# Side-chain swaps in a nanobody designed against a SPOR domain-containing protein

The target is a SPOR domain-containing protein from a termite gut metagenome.

Target sequence: MLGTRHTGDEVKILKISGYRVQLYAGNNSREAHNYVTTLASKVKELFPDTEVYTFFTPPRWICQAGDFSTIEEAEAMLHQLKSFLLLKDMFIVKEQINVRL

Starting nanobody, numbered sequentially rather than by an antibody scheme: QVQLVESGGGLVQTGDSLRLSCAASGRISSDYRMGWFRQAPGKERELVAAISYDGDSIYYADFAKGRFTISRDNAKNMLYLRMSSLKPEDTAVYYCAAVSLTLDDNGLEFDGYWGQGTQVTVSS

This is the structural model for those sequences.
């Protein structure tokens, strides 16, 4: 296009099996949706290099942090989050994660 | 309203020790965890160490384990980071932080305070 090189390889997202830290699982309510949105924003402020995801898995609103290819990386993030957050029931989950190529 | 002020940074040689201090000029409730972050030029901030109000829960980043010691004095409203065996890669601005993020019957609450930072430079 117009002499500018644009390749998809530099912006590709690869989905692979990996780990995330689950921060919160609420109910199916507007209040829980607002909570995960606010939580995601505040965690991103503390850990700007970490992706934070919010999504609905019926019947719950879910907030998860990170895209970790190893359990050791996820354990390190979990320890960091527990050092700063008074959230109950944070734990590591297996997920399809996003890896930027 | 809380203000955090760091001090104790400076220029040192590889292998030296430094103690950073953070003075709080207001009330910090027992729900807050205190910690040290650092930011090197061109990098994002990273957690160095964190400590609970009563001192019972302490966390260190892998690069700090065995070299750095965090402590707090609640009577003086002080947080400390003793850094030993310093390396050039420890060169950064070090920030004191106080953070509380809780979810209870009243909803989600987040409260955070940051200092202005103190420069630590470690020459080879």
């Amino acid at each position: 296009m117009l002499g500018t090189r644009h390749t998809g390889d530099e912006v590709k997202i690869l989905k692979i099996s990996g780990y995330r830290v689950q921060l919160y699982a609420g109910n199916n309510s507007r209040e829980a949706h607002n909570y995960v949105t606010t939580l995601a924003s505040k965690v991103k402020e503390l850990f700007p290099d970490t992706e934070v995801y919010t999504f609905f898995t019926p019947p719950r609103w879910i907030c998860q942090a990170g895209d970790f290819s190893t359990i050791e990386e996820a354990e390190a993030m979990l320890h960091q989050l527990k050092s700063f957050l008074l959230l109950k029931d944070m734990f590591i989950v297996k997920e399809q994660i996003n890896v930027r190529l | 309203q809380v203000q955090l002020v760091e001090s104790g940074g400076g220029l040192v040689q590889t292998g030296d020790s430094l103690r950073l201090s953070c003075a709080a000029s207001g009330r910090i409730s027992s729900d807050y965890r205190m910690g040290w972050f650092r930011q090197a030029p061109g990098k994002e901030r990273e957690l160095v160490a964190a400590i609970s109000y009563d001192g019972d829960s302490i966390y260190y980043a892998d690069f700090a384990k065995g070299r750095f010691t965090i402590s707090r004095d609640n009577a003086k409203n002080m947080l400390y980071l003793r850094m030993s065996s310093l390396k050039p890669e420890d060169t950064a601005v070090y920030y004191c932080a106080a953070v509380s993020l809780t979810l209870d019957d009243n909803g989600l609450e987040f409260d955070g305070y940051w200092g202005q930072g103190t420069q630590v430079t470690v020459s080879s």

All structures and binding outcomes described here are computed predictions, not measurements.

## The binder's loops and the target's helices

The first candidate combines S52T in CDR2 with G112I in CDR3, and it is predicted to outperform the starting design by a wide margin. The starting nanobody cannot be placed reliably on the target, whereas this one settles into a defined position. Its Ile112 lies against Lys42, Glu45 and Leu46 on a target helix, while its Thr52 makes no lasting contact. Isoleucine plausibly supplies a nonpolar surface, absent in glycine, that suits both the leucine and the hydrocarbon stems of the charged residues. Because the swaps arrive together, however, neither can take sole credit. Both are carried forward in what becomes the current lead.

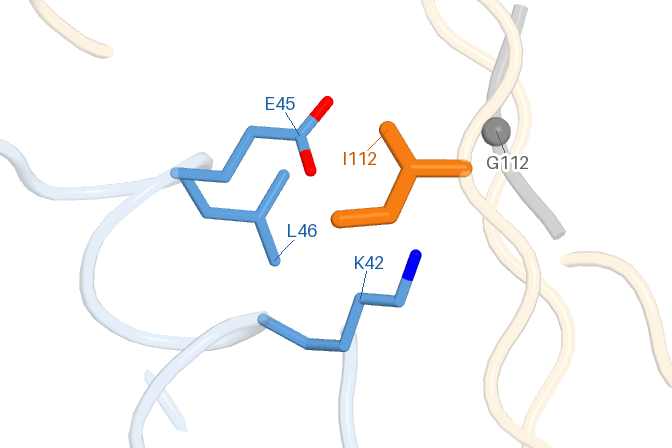
The G112I swap beside target Lys42, Glu45 and Leu46, with the old side chain in gray, the new one in orange and target residues in blue. Each close-up shows one of several predicted models, with close polar atoms joined by dashes; the text counts only contacts that most of the models share.

The next candidate, pairing R33Y in CDR1 with I112F, is classed by prediction as strongly affinity-reducing. In the current lead, binder Arg33 rests on target Phe84 and Leu86, and binder Ile112 on the helix. With aromatic rings at both positions, no dependable binding arrangement emerges. Either ring may be too bulky or rigid for its site, but their effects cannot be separated, and both swaps are discarded.

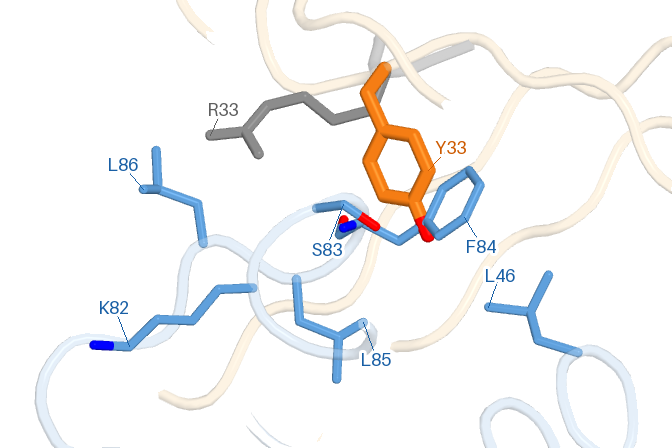
The R33Y swap, with the variant laid onto the earlier design's pose, near target Leu46, Lys82, Ser83, Phe84, Leu85 and Leu86.

The F110I swap in CDR3 is expected to leave affinity about where it was. Binder Phe110 spans target Leu39, Lys42, Leu46 and Leu85. The smaller isoleucine keeps only Leu39 and Lys42, although its backbone now hydrogen-bonds to that lysine. Elsewhere, binder Leu108 reaches target Leu39 and binder Leu101 leaves target Leu86. These gains and losses may roughly cancel, and the current lead keeps its phenylalanine.

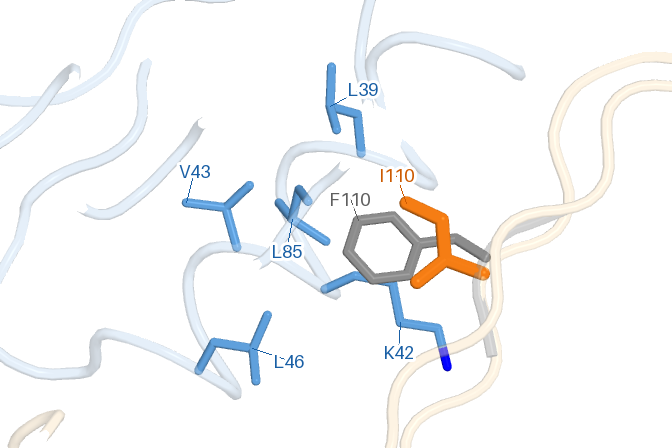
The F110I swap among target Leu39, Lys42, Val43, Leu46 and Leu85.

Variant S57N, in CDR2, is modelled as a binder roughly equivalent to the current lead. Neither serine nor asparagine engages the target consistently, which probably explains why one small polar residue can stand in for the other. In CDR3, Leu103 and Leu108 pick up target Tyr24 and Thr38 respectively, and Leu101 loses target Leu86, with no clear net effect. The swap is not retained.

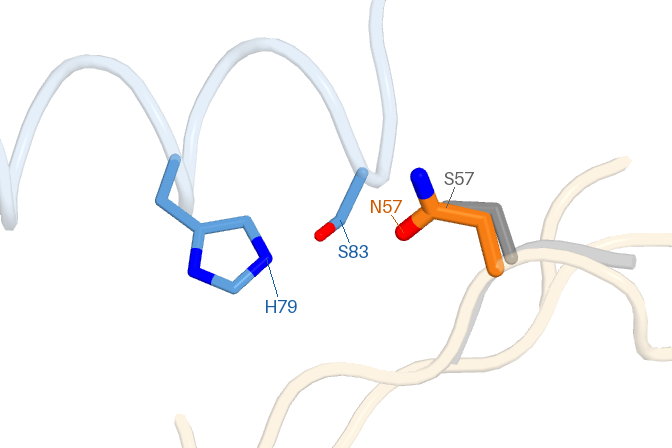
The S57N swap, shown with target His79 and Ser83.

## Around target Ser83 and Phe84

Set against the current lead, the CDR2 swap Y59G is predicted to underperform. Binder Tyr59 lies across His79, Gln80 and Ser83 on another target helix, and glycine replaces this packing with only a backbone hydrogen bond to Ser83. Binder Phe110 also gains a backbone hydrogen bond to target Lys42. These bonds apparently cannot make up for the broad surface of the ring, so the tyrosine stays.

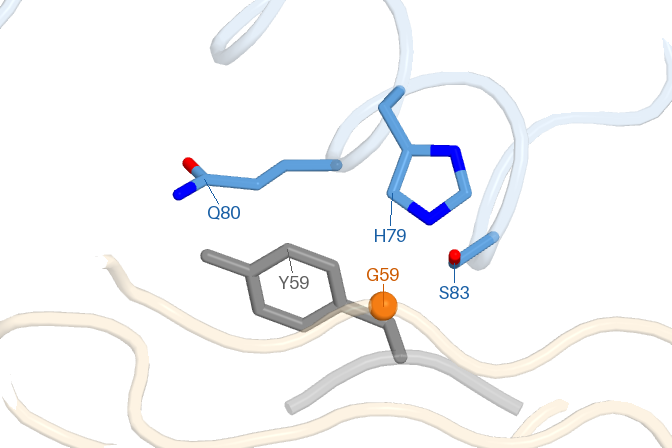
The Y59G swap beside target His79, Gln80 and Ser83.

The R33N candidate is computed to be affinity-reducing. Where the binder's arginine touches both Phe84 and Leu86 of the target, asparagine stays against Phe84 and hydrogen-bonds to its backbone, but no longer reaches Leu86. The length of arginine, and perhaps its charge, seems to be worth more than the new bond. The current lead is unchanged.

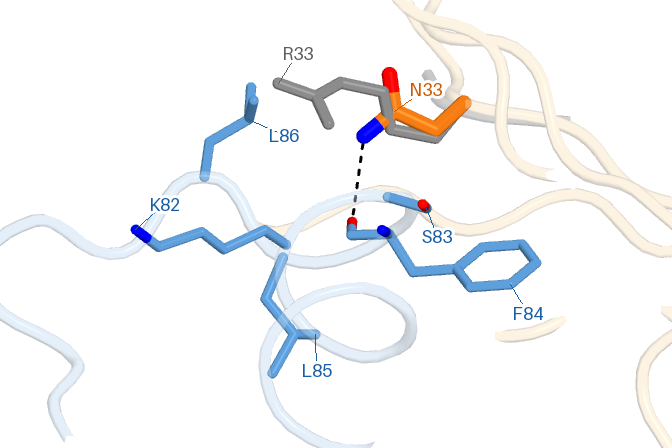
The R33N swap with target Lys82, Ser83, Phe84, Leu85 and Leu86.

Together, the CDR3 swaps V99F and L108I severely compromise predicted affinity. Binder Val99 sits against target Phe84, whereas phenylalanine there meets target Leu46. At binder position 108, isoleucine adds target Thr38 and Leu39 to the existing contact with Tyr35. The whole nanobody also shifts. Its Leu47 gains target Leu46 and its Thr52 gains target Ser83 and Phe84, but its Phe37 leaves target Phe84. Binder Glu44 withdraws from target Pro48 and from the like-charged Asp49. The extra bulk at position 99 may displace the binder, although this pair alone cannot establish that. Neither swap is kept.

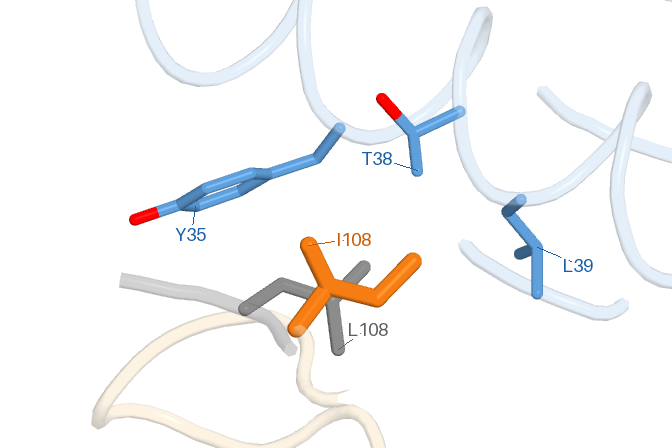
The L108I swap beside target Tyr35, Thr38 and Leu39.

Variant V99W behaves in the prediction as a badly compromised binder. Tryptophan keeps valine's contact with target Phe84, hydrogen-bonds to that residue's backbone and reaches target Leu46. Binder Tyr59 also gains target Phe84, while binder Leu101 and Thr102 engage target Leu86 through a backbone hydrogen bond and packing, respectively. The losses fall in the binder's framework, where Phe37, Glu44 and Leu47 part from target Phe84, Pro48 and Gln80, in that order. Both candidates with a ring at position 99 thus lose framework contacts, suggesting that bulk here disturbs how the nanobody sits, even as it adds local contacts. Valine remains.

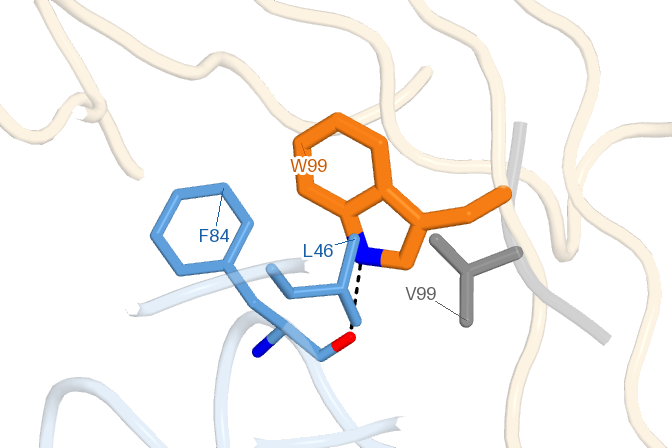
The V99W swap with target Leu46 and Phe84.

Compared with the current lead, G35K in CDR1 is predicted to fall far short. Binder Gly35 only grazes target Phe84, yet with lysine in its place the nanobody has no reliable position on the target. A residue that contributes little contact can still matter, and glycine probably leaves room that a long, charged side chain would fill. The swap is rejected.

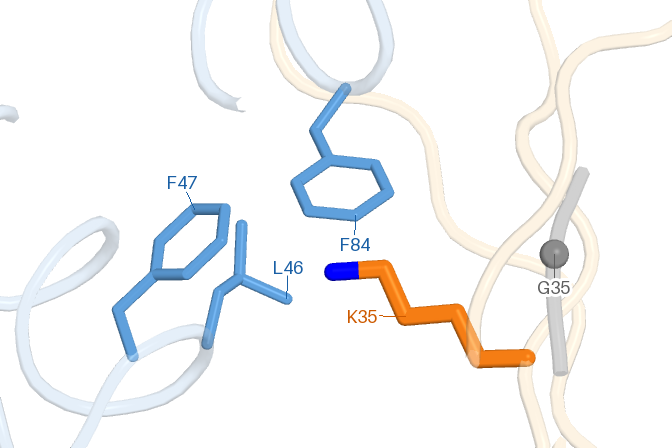
The G35K swap near target Leu46, Phe47 and Phe84.

## CDR3 and the target's aromatic residues

The CDR3 candidate G107Q is classed as affinity-neutral in the modelling. Binder Gly107 makes only glancing contact with target Tyr35, whereas the glutamine and its neighbor Asn106 both hydrogen-bond to that tyrosine through their backbones. As with S57N, binder Leu103 and Leu108 gain target Tyr24 and Thr38, and binder Leu101 loses target Leu86. The new bonds may do little more than replace bonds to water, and the swap is not carried forward.

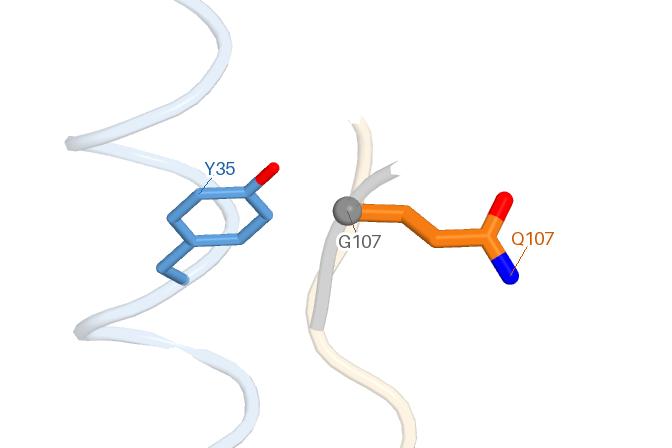
The G107Q swap beside target Tyr35.

The L101T swap, also in CDR3, boosts predicted affinity for the target. Binder Leu101 touches Leu86 and Leu87 in a target loop, and the smaller, more polar threonine keeps only Leu87. Further along CDR3, Leu103 now meets target Tyr24, and Leu108 extends to target Thr38 and Leu39. Threonine may let the binder's loop settle more favorably, but each of these gains also appears in a neutral candidate, so the contacts explain the result only in part. This candidate becomes the current lead, carrying S52T, L101T and G112I.

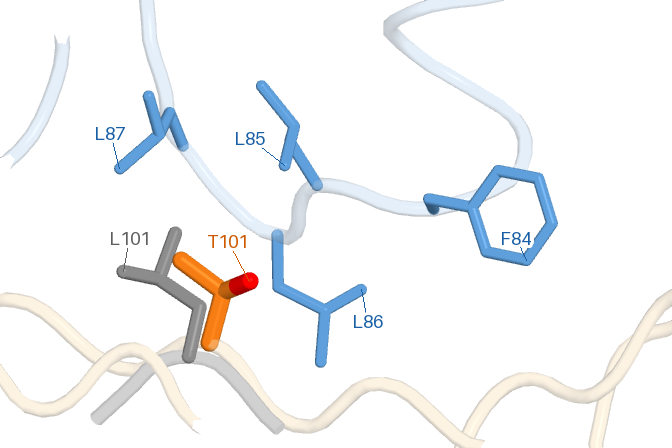
The L101T swap with target Phe84, Leu85, Leu86 and Leu87.

Variant A50Y, in CDR2, is modelled as a much poorer binder than this new lead. Binder Ala50 rests on target Phe84. Tyrosine keeps that contact and adds both packing and a hydrogen bond with target Ser83. Meanwhile, binder Tyr59 loses target His79, and binder Thr101 and Leu103 lose target Leu87 and Tyr24. As at position 99, a large ring beside target Phe84 appears to gain local contacts at the expense of the wider fit. Alanine is retained.

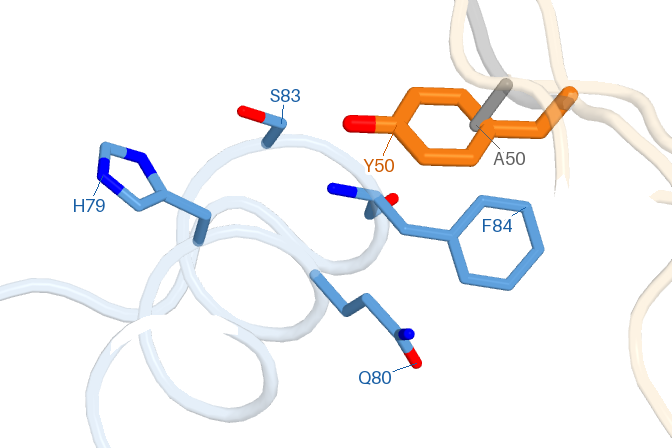
The A50Y swap beside target His79, Gln80, Ser83 and Phe84.

Against the current lead, G35E is predicted to underperform heavily. The light contact between binder Gly35 and target Phe84 gives way to a complex with no well-defined arrangement. Since glutamate and lysine fare alike, the sign of the charge is unlikely to be the cause. Crowding, or the cost of burying any charge beside a hydrophobic ring, would account for both, and glycine stays.

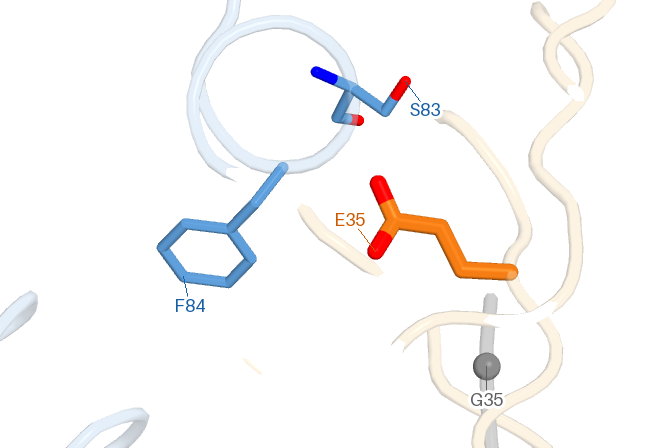
The G35E swap near target Ser83 and Phe84.

The L108R candidate is predicted to be affinity-reducing. Binder Leu108 lies along Tyr35, Thr38 and Leu39 of the target helix, but arginine finds no stable partner there. The loss spreads through CDR3, as Thr101, Leu103 and Phe110 release target Leu87, Tyr24 and Leu46, respectively. This largely nonpolar patch seems better suited to an aliphatic side chain, which may also steady the rest of the loop. The swap is dropped.

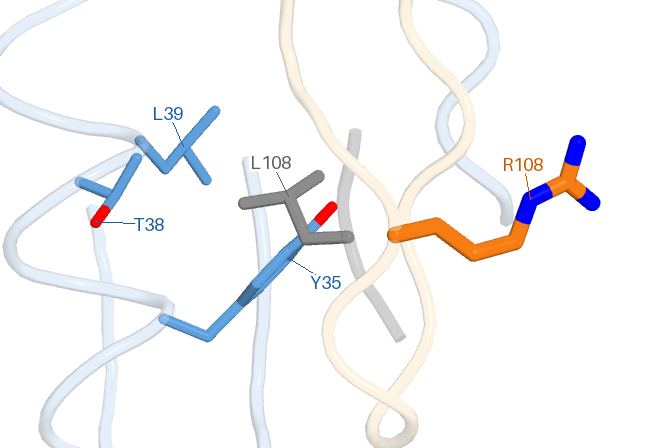
The L108R swap with target Tyr35, Thr38 and Leu39.

## CDR1 and the base of CDR3

The M34L swap in CDR1 is expected to spare affinity for the target. Methionine and leucine each merely brush target Phe84, so exchanging these similarly sized hydrophobic residues probably changes little at the interface. The current lead keeps its methionine.

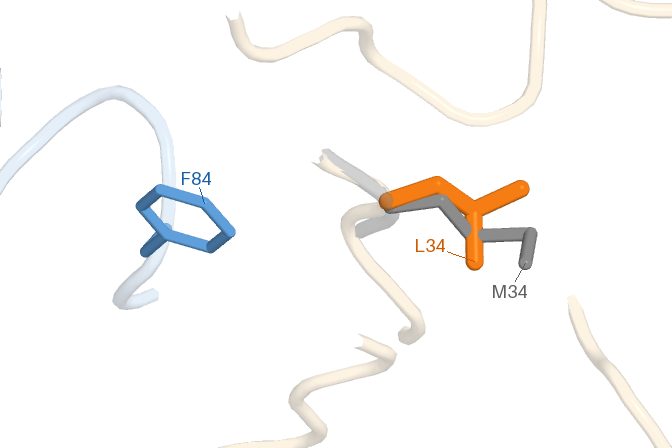
The M34L swap near target Phe84.

Variant I112V behaves as a far weaker binder in the prediction. Valine still touches target Glu45 and Leu46 but loses isoleucine's contact with Lys42, and binder Thr101 and Leu103 come away from target Leu87 and Tyr24. The side chain is only one carbon smaller, which suggests that the full reach of isoleucine helps hold CDR3 in place. This candidate isolates position 112 and supports its importance in the first pair of swaps, while leaving the contribution of binder Thr52 unknown. Isoleucine is kept.

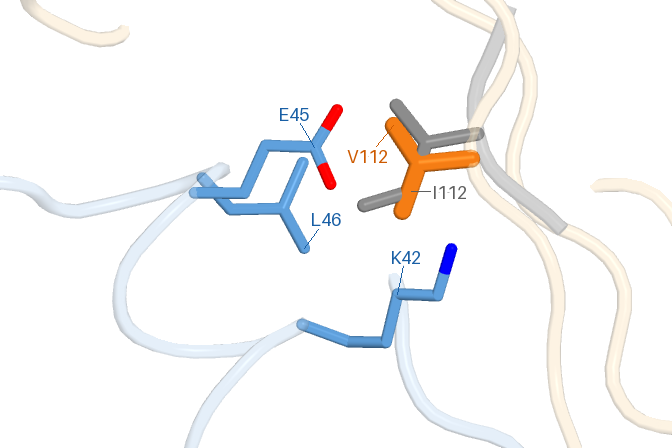
The I112V swap beside target Lys42, Glu45 and Leu46.

Set beside the current lead, M34V is predicted to roughly match it. Valine, like methionine and leucine, makes only marginal contact with target Phe84. The position appears to tolerate hydrophobic side chains of different shapes without benefiting from the change, and the swap is not adopted.

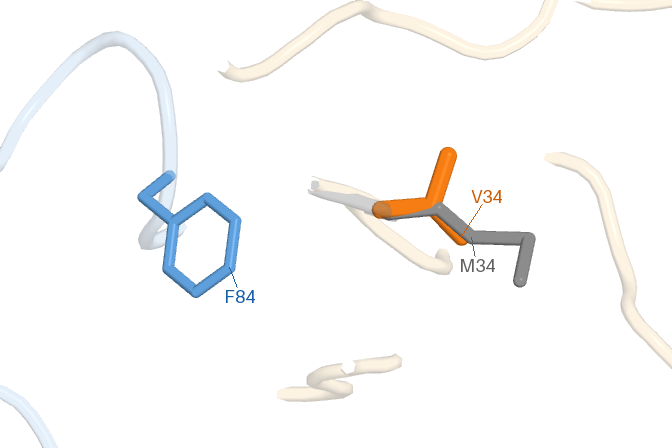
The M34V swap near target Phe84.

The R33D candidate is computed to be strongly affinity-reducing. In the current lead, binder Arg33 hydrogen-bonds to the backbone of target Lys82 and runs along Ser83, Phe84 and Leu86. Aspartate retains only Phe84. Like asparagine, it is probably too short to span this stretch, and its negative charge is poorly suited to the backbone carbonyls exposed at the end of a helix. Arginine remains.

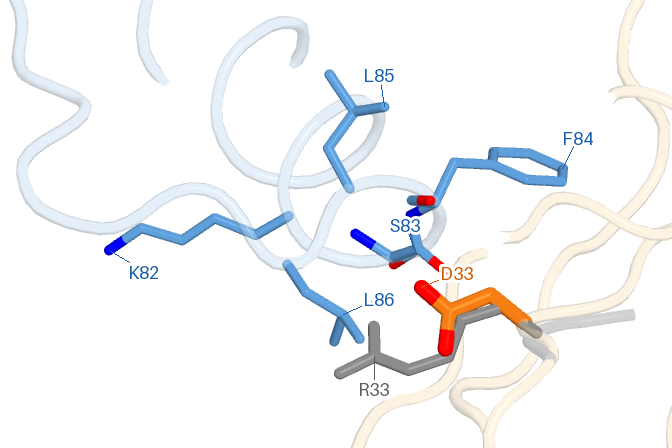
The R33D swap with target Lys82, Ser83, Phe84, Leu85 and Leu86.

## The interface as a whole

The best design overall carries S52T, L101T and G112I, and it is predicted to bind far better than the starting nanobody, with a confidently modelled interface.

Final sequence: QVQLVESGGGLVQTGDSLRLSCAASGRISSDYRMGWFRQAPGKERELVAAITYDGDSIYYADFAKGRFTISRDNAKNMLYLRMSSLKPEDTAVYYCAAVSTTLDDNGLEFDIYWGQGTQVTVSS

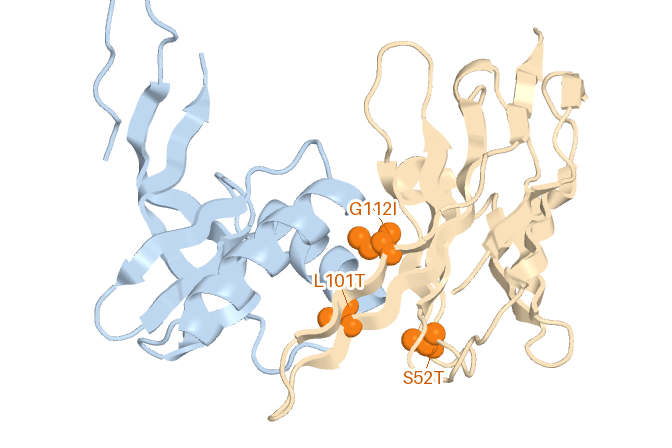
The whole final complex, with the target in pale blue, the binder in pale orange and the side chains that differ from the start as orange spheres.

Along the target helix from Tyr35 to Leu46, the predictions favor a hydrophobic CDR3. They prefer isoleucine to valine at binder position 112 and leucine to arginine at 108, while accepting phenylalanine or isoleucine at 110. Threonine is favored over leucine at 101, where it joins binder Leu103 against target Leu87. The framework adds to this surface, with binder Arg45 and Trp114 hydrogen-bonding to target Glu45, although no swap tests them.

Around target Phe84, the predictions favor leaving room. The binder's small Gly35, Ala50 and Val99 accommodate the ring together with its framework residues Phe37 and Leu47. Beside them, the preferred design has a long, positively charged arginine at position 33 and a tyrosine at 59 to cover target His79 and Gln80. Binder positions 34, 57 and 107 tolerate the swaps tried but gain nothing clear from them.

The changes to avoid, on these predictions, are charged residues at binder positions 35 and 108, large rings at 50 and 99, and shorter side chains at 33, 59 and 112. A new local contact or hydrogen bond is a poor guide to predicted affinity when it costs packing elsewhere in the interface.